Client: The target is a hemerythrin-like domain-containing protein from Polyangia: MTDPFALHHDGLVQVHRALSGAFATVIAAPDLPHIIPAARTAAGFLNGHHMMESEVLFPGLRKRARLRSTDVGFLDACDREHHELHLLNERLLAAATAPHPAKIAIVSLARDIATHLAIHTKEEEAGLSPERLSEVISIEGFLEIGRELEDARARALAALGQQ

My starting nanobody, numbered sequentially along its chain, is: QVQLVESGGGLVQAGGSLRLSCAASGRISDLMNVGWFRQAPGKERESVAAILWGVGNTHYADSVKGRFTISRDNSKNTVYLQMNSLKPEDTAVYYCAAGLFLPSYLGRRYDYWGQGTQVTVSS

The predicted pose of the binder on its target:
Amino acid sequence: MTDPFALHHDGLVQVHRALSGAFATVIAAPDLPHIIPAARTAAGFLNGHHMMESEVLFPGLRKRARLRSTDVGFLDACDREHHELHLLNERLLAAATAPHPAKIAIVSLARDIATHLAIHTKEEEAGLSPERLSEVISIEGFLEIGRELEDARARALAALGQQ
Amino acid sequence: QVQLVESGGGLVQAGGSLRLSCAASGRISDLMNVGWFRQAPGKERESVAAILWGVGNTHYADSVKGRFTISRDNSKNTVYLQMNSLKPEDTAVYYCAAGLFLPSYLGRRYDYWGQGTQVTVSS
């Protein structure tokens, strides 16, 4: 059986690279017909990713892991950073859906998000490394969180199918 | 629910080309990763190429870079795999798959799979 801490970390890195690419696509888009859907999609990915972490993964760790005060501080900082990125993301969506969207405004917001995201994702990848997680939670406890993540993912998928 | 149906497989000589299609029965969400996988006899299924539906970002396995191109047509709910310079090693059943692009402790996850289409490359 592959190490579930490593599987999660590999997936986290891949999602973070795809998020970075999604905002880079917004920044590089040539015109409004390209930038508006790119911005909506990048914002949706960011919201979905952070919702899974702040609503499922982190509460699961708080419930099931033996967290030290530094681990709690790390999770609290990640939640604050998710909120800050969410506010920028809402401004991006508002700019992309404005009656007269301005490409310059959308690019500026996407660059702000990309800058904050680059720092946040590096810190998060280090703090959720297999080494760090194995110090505070058993494989069995982490597999329980994994099942909760899969349940939440299934609910998100069902909600999209209803749109 | 999305149902995926592959087509375009067949027998082709080495050096030839094929274009695979994957038609989706329902709307593919912008948050979906859509990809092609292949499985040769006696081997594990492997990722070939993928595209993030809403953004259009693509990814390719090293073994197919420069020879295969993934693309999409939003109006037809269809993903394509253009396969050029085919080699006998490309012989496999090719599967289309789609999944919500979120991390999972089980690795990358695809929620919908087609039944597959056979590609045979003769020497």

What is the site like?

Consultant: It is helical, with hydrophobic patches around target V15, F45 and L157, and charges at E150 and R153. All three binder CDRs reach it. Structures and outcomes here come from prediction, with no assay behind them.

Client: The first round is M32F+P103S+R108G. In CDR1, M32 grazes target L157. In CDR3, P103 rests on target V15 and H49, and R108 brushes Q14. Is binding enhanced?

Consultant: Yes, it is predicted to be, and this becomes the baseline. F32 packs against target L157, S103 makes only light contact, and G108 nothing steady. Binder L102 gains a backbone hydrogen bond to target H49. Better packing or a relaxed loop could help, but no edit is isolated.

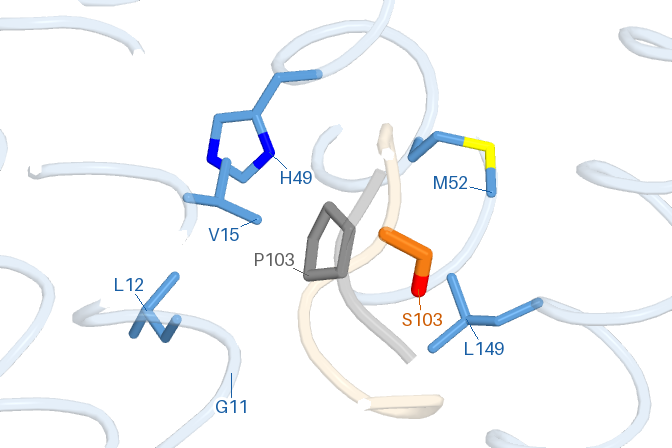
P103S near target V15, H49 and M52, with the old side chain gray, the new orange and target residues blue. Throughout, dashed lines are the polar contacts of just the one model drawn; the text goes by what most predictions agree on, which may be fewer bonds.

Client: S29, in CDR1, skims target L160. How does S29G rank?

Consultant: Level with the baseline in predicted binding, so it is not kept. Glycine loses that contact, which probably contributes little.

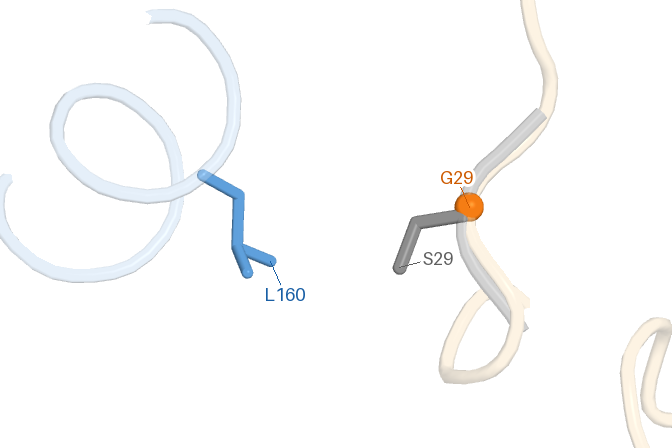
S29G beside target L160.

Client: What's the likely effect of L52I+G54L+V55Q in CDR2? L52 lies against target F45, G54 grazes T41, and V55 covers G21 and A22.

Consultant: Likely a large loss in binding. No reliable pose emerges, so the new contacts are unknown. Added bulk and polarity may fit poorly against such small target residues.

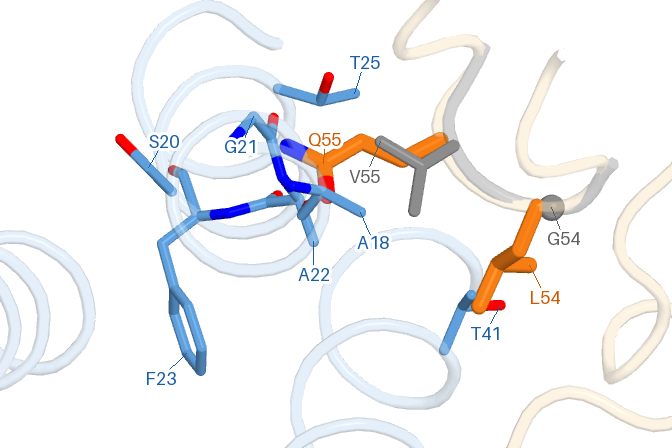
V55Q and G54L overlaid on the baseline pose, near target G21, A22 and T41.

Client: In CDR3, L102 sits on target G48, its backbone bonded to H49. Is L102K an upgrade or a downgrade?

Consultant: A large predicted downgrade, with no dependable pose. This single edit suggests that a charge is unwelcome on that largely nonpolar patch.

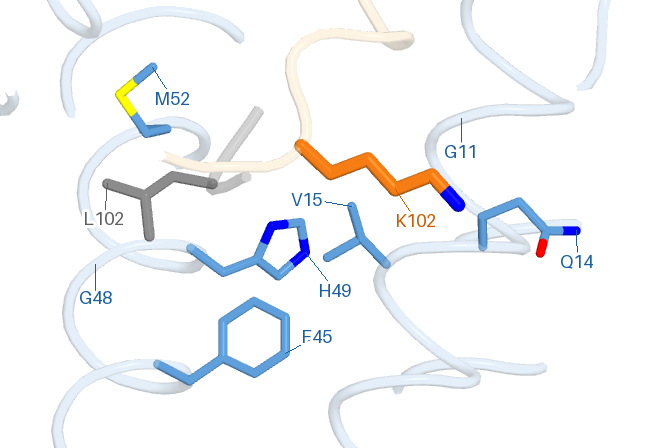
L102K overlaid on the baseline pose, near target F45, G48, H49 and M52.

Client: Is complex formation favoured by F32L+L100R+F101N? F32 meets target L157. In CDR3, L100 contacts target R153, A156, L157 and L160, and F101 contacts Q14, V15 and F45.

Consultant: Strongly disfavoured in the model, which finds no convincing pose. Two hydrophobic side chains turn polar at once, and arginine might repel target R153, though the blame cannot be divided.

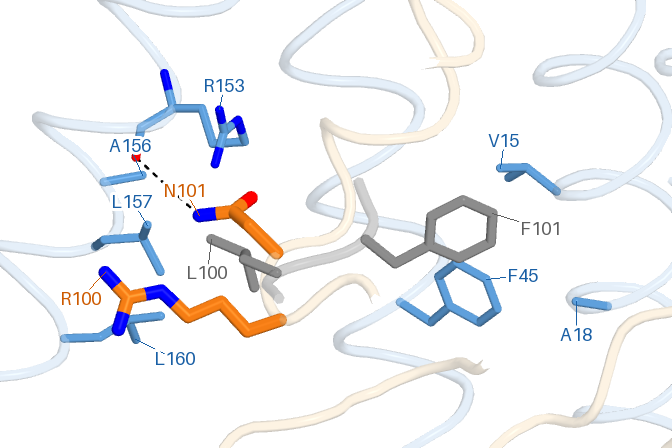
F101N and L100R near target V15, F45, R153 and L157.

Client: Tell me whether L31P+F101Y affects binding. CDR1's L31 lies on target G44 and F45, and F101 on Q14, V15 and F45.

Consultant: It seems to: predicted binding weakens sharply, and the pose is unresolved. Proline could distort CDR1, or tyrosine's hydroxyl could be awkward to accommodate.

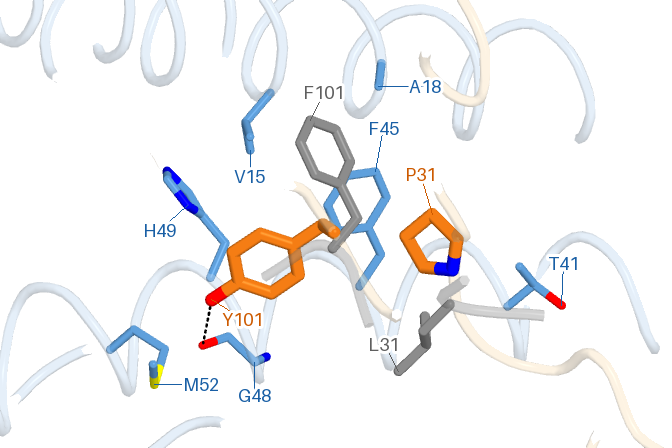
F101Y and L31P near target V15, A18 and F45.

Client: Does G54S+S104F enhance binding? G54 grazes target T41. CDR3's S104 hydrogen-bonds to target H8 and packs against H8 and L12.

Consultant: No, predicted binding is diminished. S54 still grazes target T41, while F104 lies on G11 and Q14 without the hydrogen bond. The ring may not fit where serine sits, although either edit could be responsible.

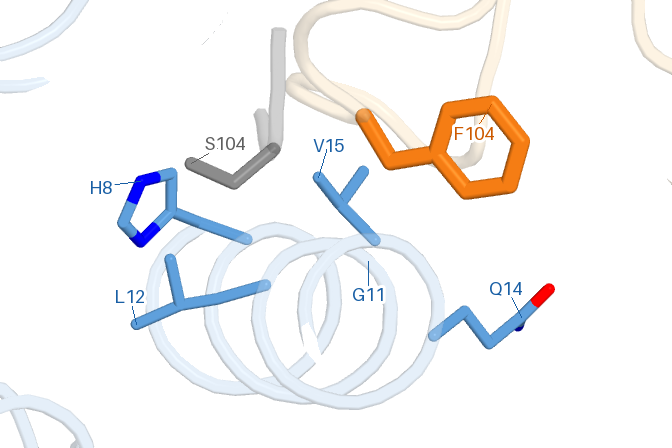
S104F near target H8, G11, L12 and Q14.

Client: How does S29P+N57S rank? S29 skims target L160. CDR2's N57 hydrogen-bonds to the backbone of target R17 and rests on A18.

Consultant: Far above the baseline in predicted binding, and it takes over. P29 still skims target L160, and S57 only brushes G21, A22 and T25. Binder L52 gains target T41, and V55 gains T25 and A38 while leaving G21. A smaller residue may let CDR2 settle, and proline may stiffen CDR1; their shares are unknown.

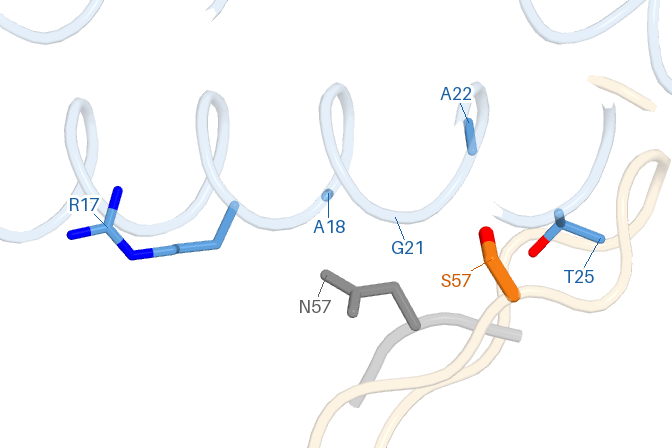
N57S near target R17, A18, G21, A22 and T25.

Client: What's the likely effect of L31I, where leucine covers target G44 and F45?

Consultant: Likely no real change in binding, so leucine stays. Isoleucine keeps both contacts and adds target L160, apparently an equivalent hydrophobic fit.

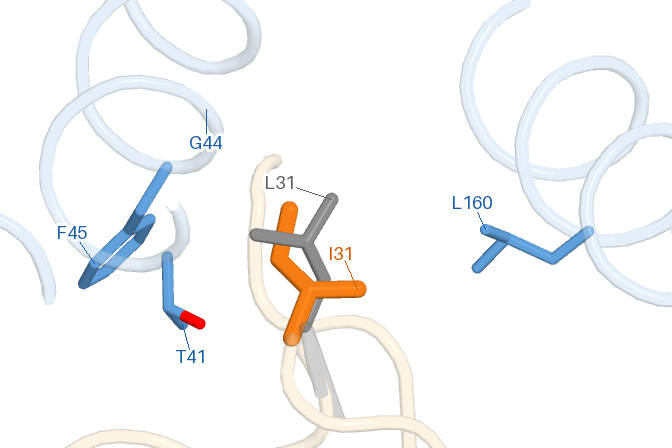
L31I near target G44, F45 and L160.

Client: Is L100I+F101I an upgrade or a downgrade? L100 packs against target A156, L157 and L160, and F101 against Q14, V15 and A18.

Consultant: A predicted downgrade. I100 loses target L157, and I101 makes only glancing contacts. Both remain hydrophobic, so shape probably matters too.

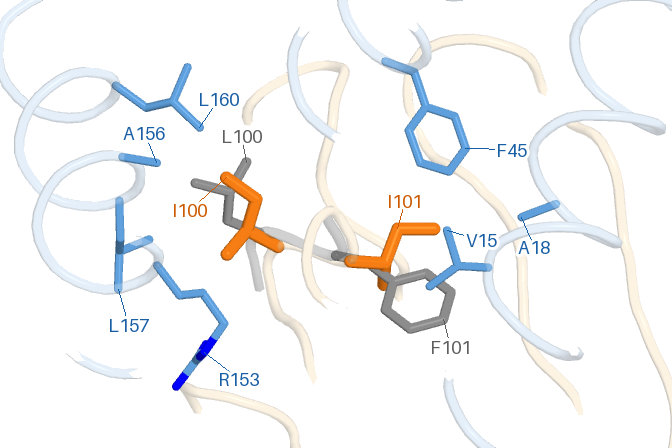
L100I and F101I near target V15, A18, A156, L157 and L160.

Client: Is complex formation favoured by L31S+S57D+S103W? L31 covers target G44 and F45, S57 brushes G21, A22 and T25, and S103 brushes V15, M52 and L149.

Consultant: Heavily disfavoured, by prediction. W103 reaches target H8, M52, L57 and L149, but S31 gives up G44 and F45, and D57 makes little contact. Binder L52 and V55 also lose packing. Those losses plausibly outweigh anything tryptophan adds.

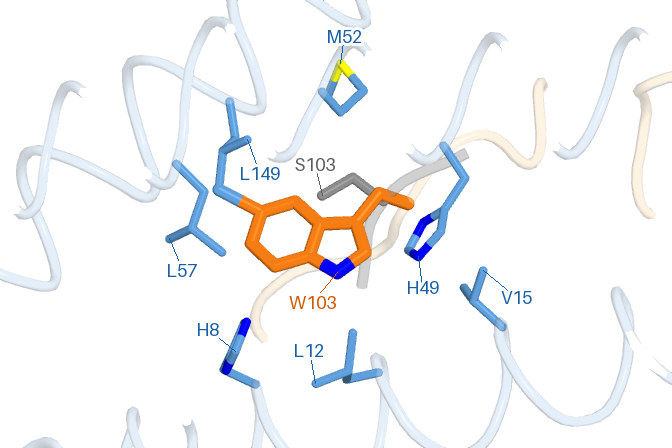
S103W near target H8, M52, L57 and L149.

Client: Tell me whether L102D+S104R affects binding. L102 contacts target F45, G48 and M52, with its backbone bond to H49, and S104 now rests on G11 and L12.

Consultant: It seems to: modelled binding weakens greatly. R104 adds target V15 and a hydrogen bond to H49, but D102 retains only faint contacts. As with lysine, a charge at binder position 102 is the likely problem.

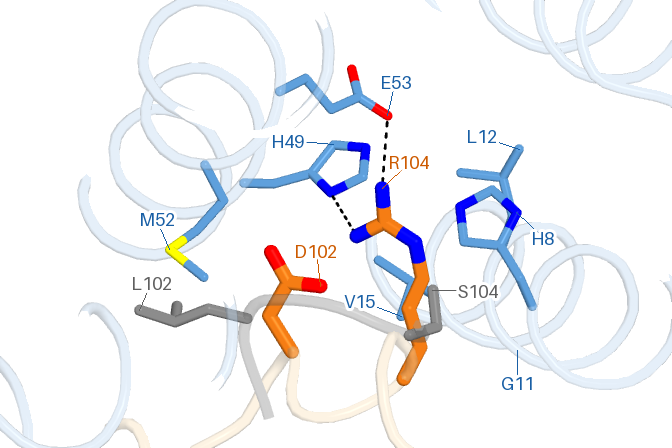
S104R and L102D near target L12, V15, H49 and M52.

Client: Does F101D+S104I+G107S enhance binding? F101 lies on target Q14, V15 and A18, S104 on G11 and L12, and CDR3's G107 grazes L7.

Consultant: No, predicted binding is essentially unaltered, and the baseline stands. D101 makes little contact, but I104 packs against target H8, L12, H49, E53 and L57, and S107 hydrogen-bonds to the G11 backbone. These may offset the missing ring, so binder F101 is not indispensable.

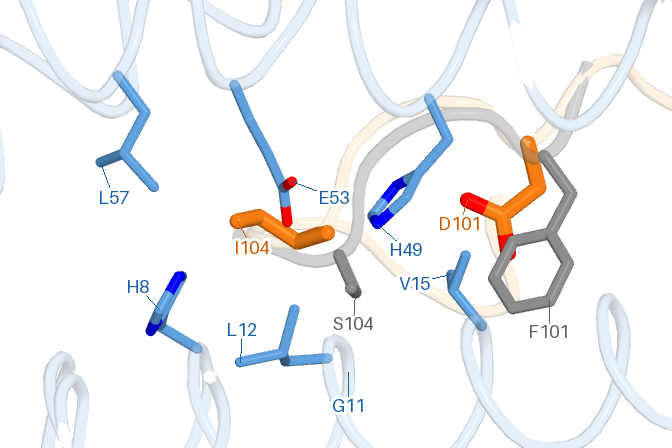
S104I and F101D near target H8, L12, V15, H49 and L57.

Client: How does L31M+G107Y+Y112F rank? L31 covers target G44 and F45, G107 grazes L7, and Y112, ending CDR3, skims L157.

Consultant: Below the baseline in predicted binding. M31 keeps only target F45, Y107 lies on G11 and Q14, and F112 still skims L157. Binder L52 and V55 lose target T41, T25 and A38 between them, perhaps because the new side chains shift the pose.

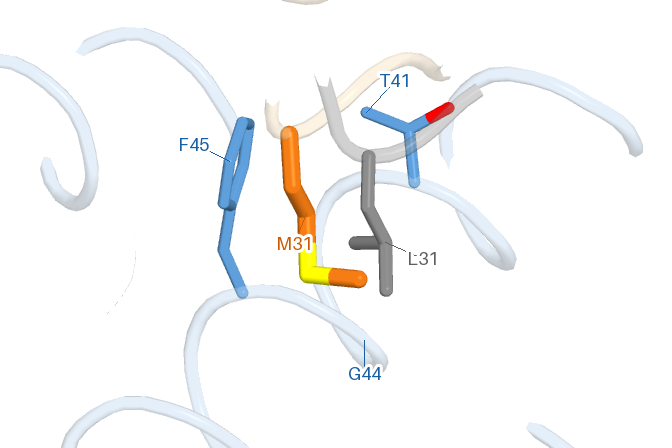
L31M near target T41, G44 and F45.

Client: What's the likely effect of F32L+L52A? F32 packs against target L157, and L52 against T41 and F45.

Consultant: Likely a large loss in binding. L32 scarcely reaches target L157, and A52 has no lasting contact. Shrinking both probably leaves gaps that new packing by binder P29, L31 and Y112 cannot make up for.

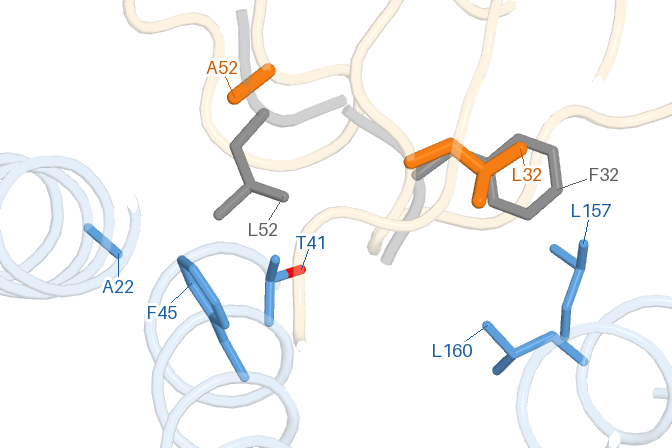
L52A and F32L near target T41, F45 and L157.

Client: Is G107A an upgrade or a downgrade? The glycine grazes target L7.

Consultant: A predicted upgrade, and it is kept. A107 packs against target G11, and binder V55 gains target A42. A methyl group probably suits the small space over that glycine, and may steady the loop.

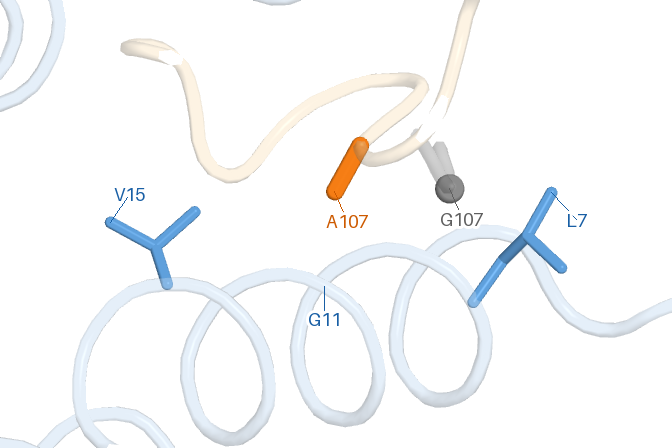
G107A near target L7, G11 and V15.

Client: Which design is best overall?

Consultant: The one carrying S29P+M32F+N57S+P103S+G107A+R108G, with a confidently modelled interface and predicted binding far above the start: QVQLVESGGGLVQAGGSLRLSCAASGRIPDLFNVGWFRQAPGKERESVAAILWGVGSTHYADSVKGRFTISRDNSKNTVYLQMNSLKPEDTAVYYCAAGLFLSSYLAGRYDYWGQGTQVTVSS

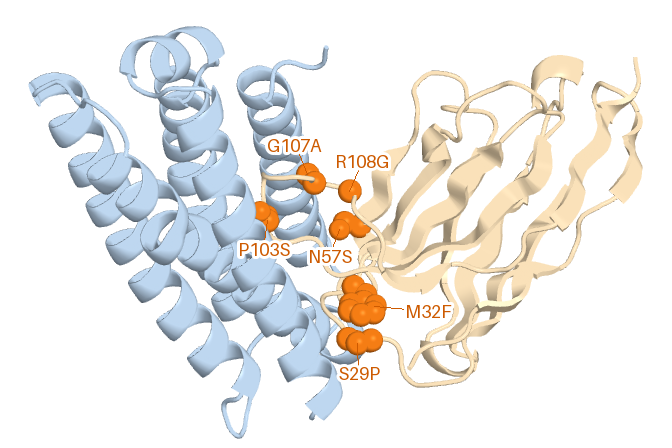
The final complex, with the target pale blue, the binder pale orange and side chains that differ from the start as orange spheres.

Client: What does this target want from a binder?

Consultant: The predictions favour well-fitted hydrophobic side chains. Binder L31, L52 and L102 gather around target F45, with isoleucine also acceptable at 31. Binder F32 and L100 cover target L157, and V55 lies over A22 and T41. Binder F101 suits target V15 and A18, though other contacts may substitute.

Small residues are favoured at binder 57, 103 and 107, with serine at 104 against target H8 and L12. Binder R109 and D111 form salt bridges with target E150 and R153 respectively, but no round tests them.

The clearest thing to avoid is a charge at binder 102. Shrinking 31, 32 or 52, enlarging 54, and placing aromatics at 103, 104 or 107 also look unfavourable, though that evidence comes only from combined edits.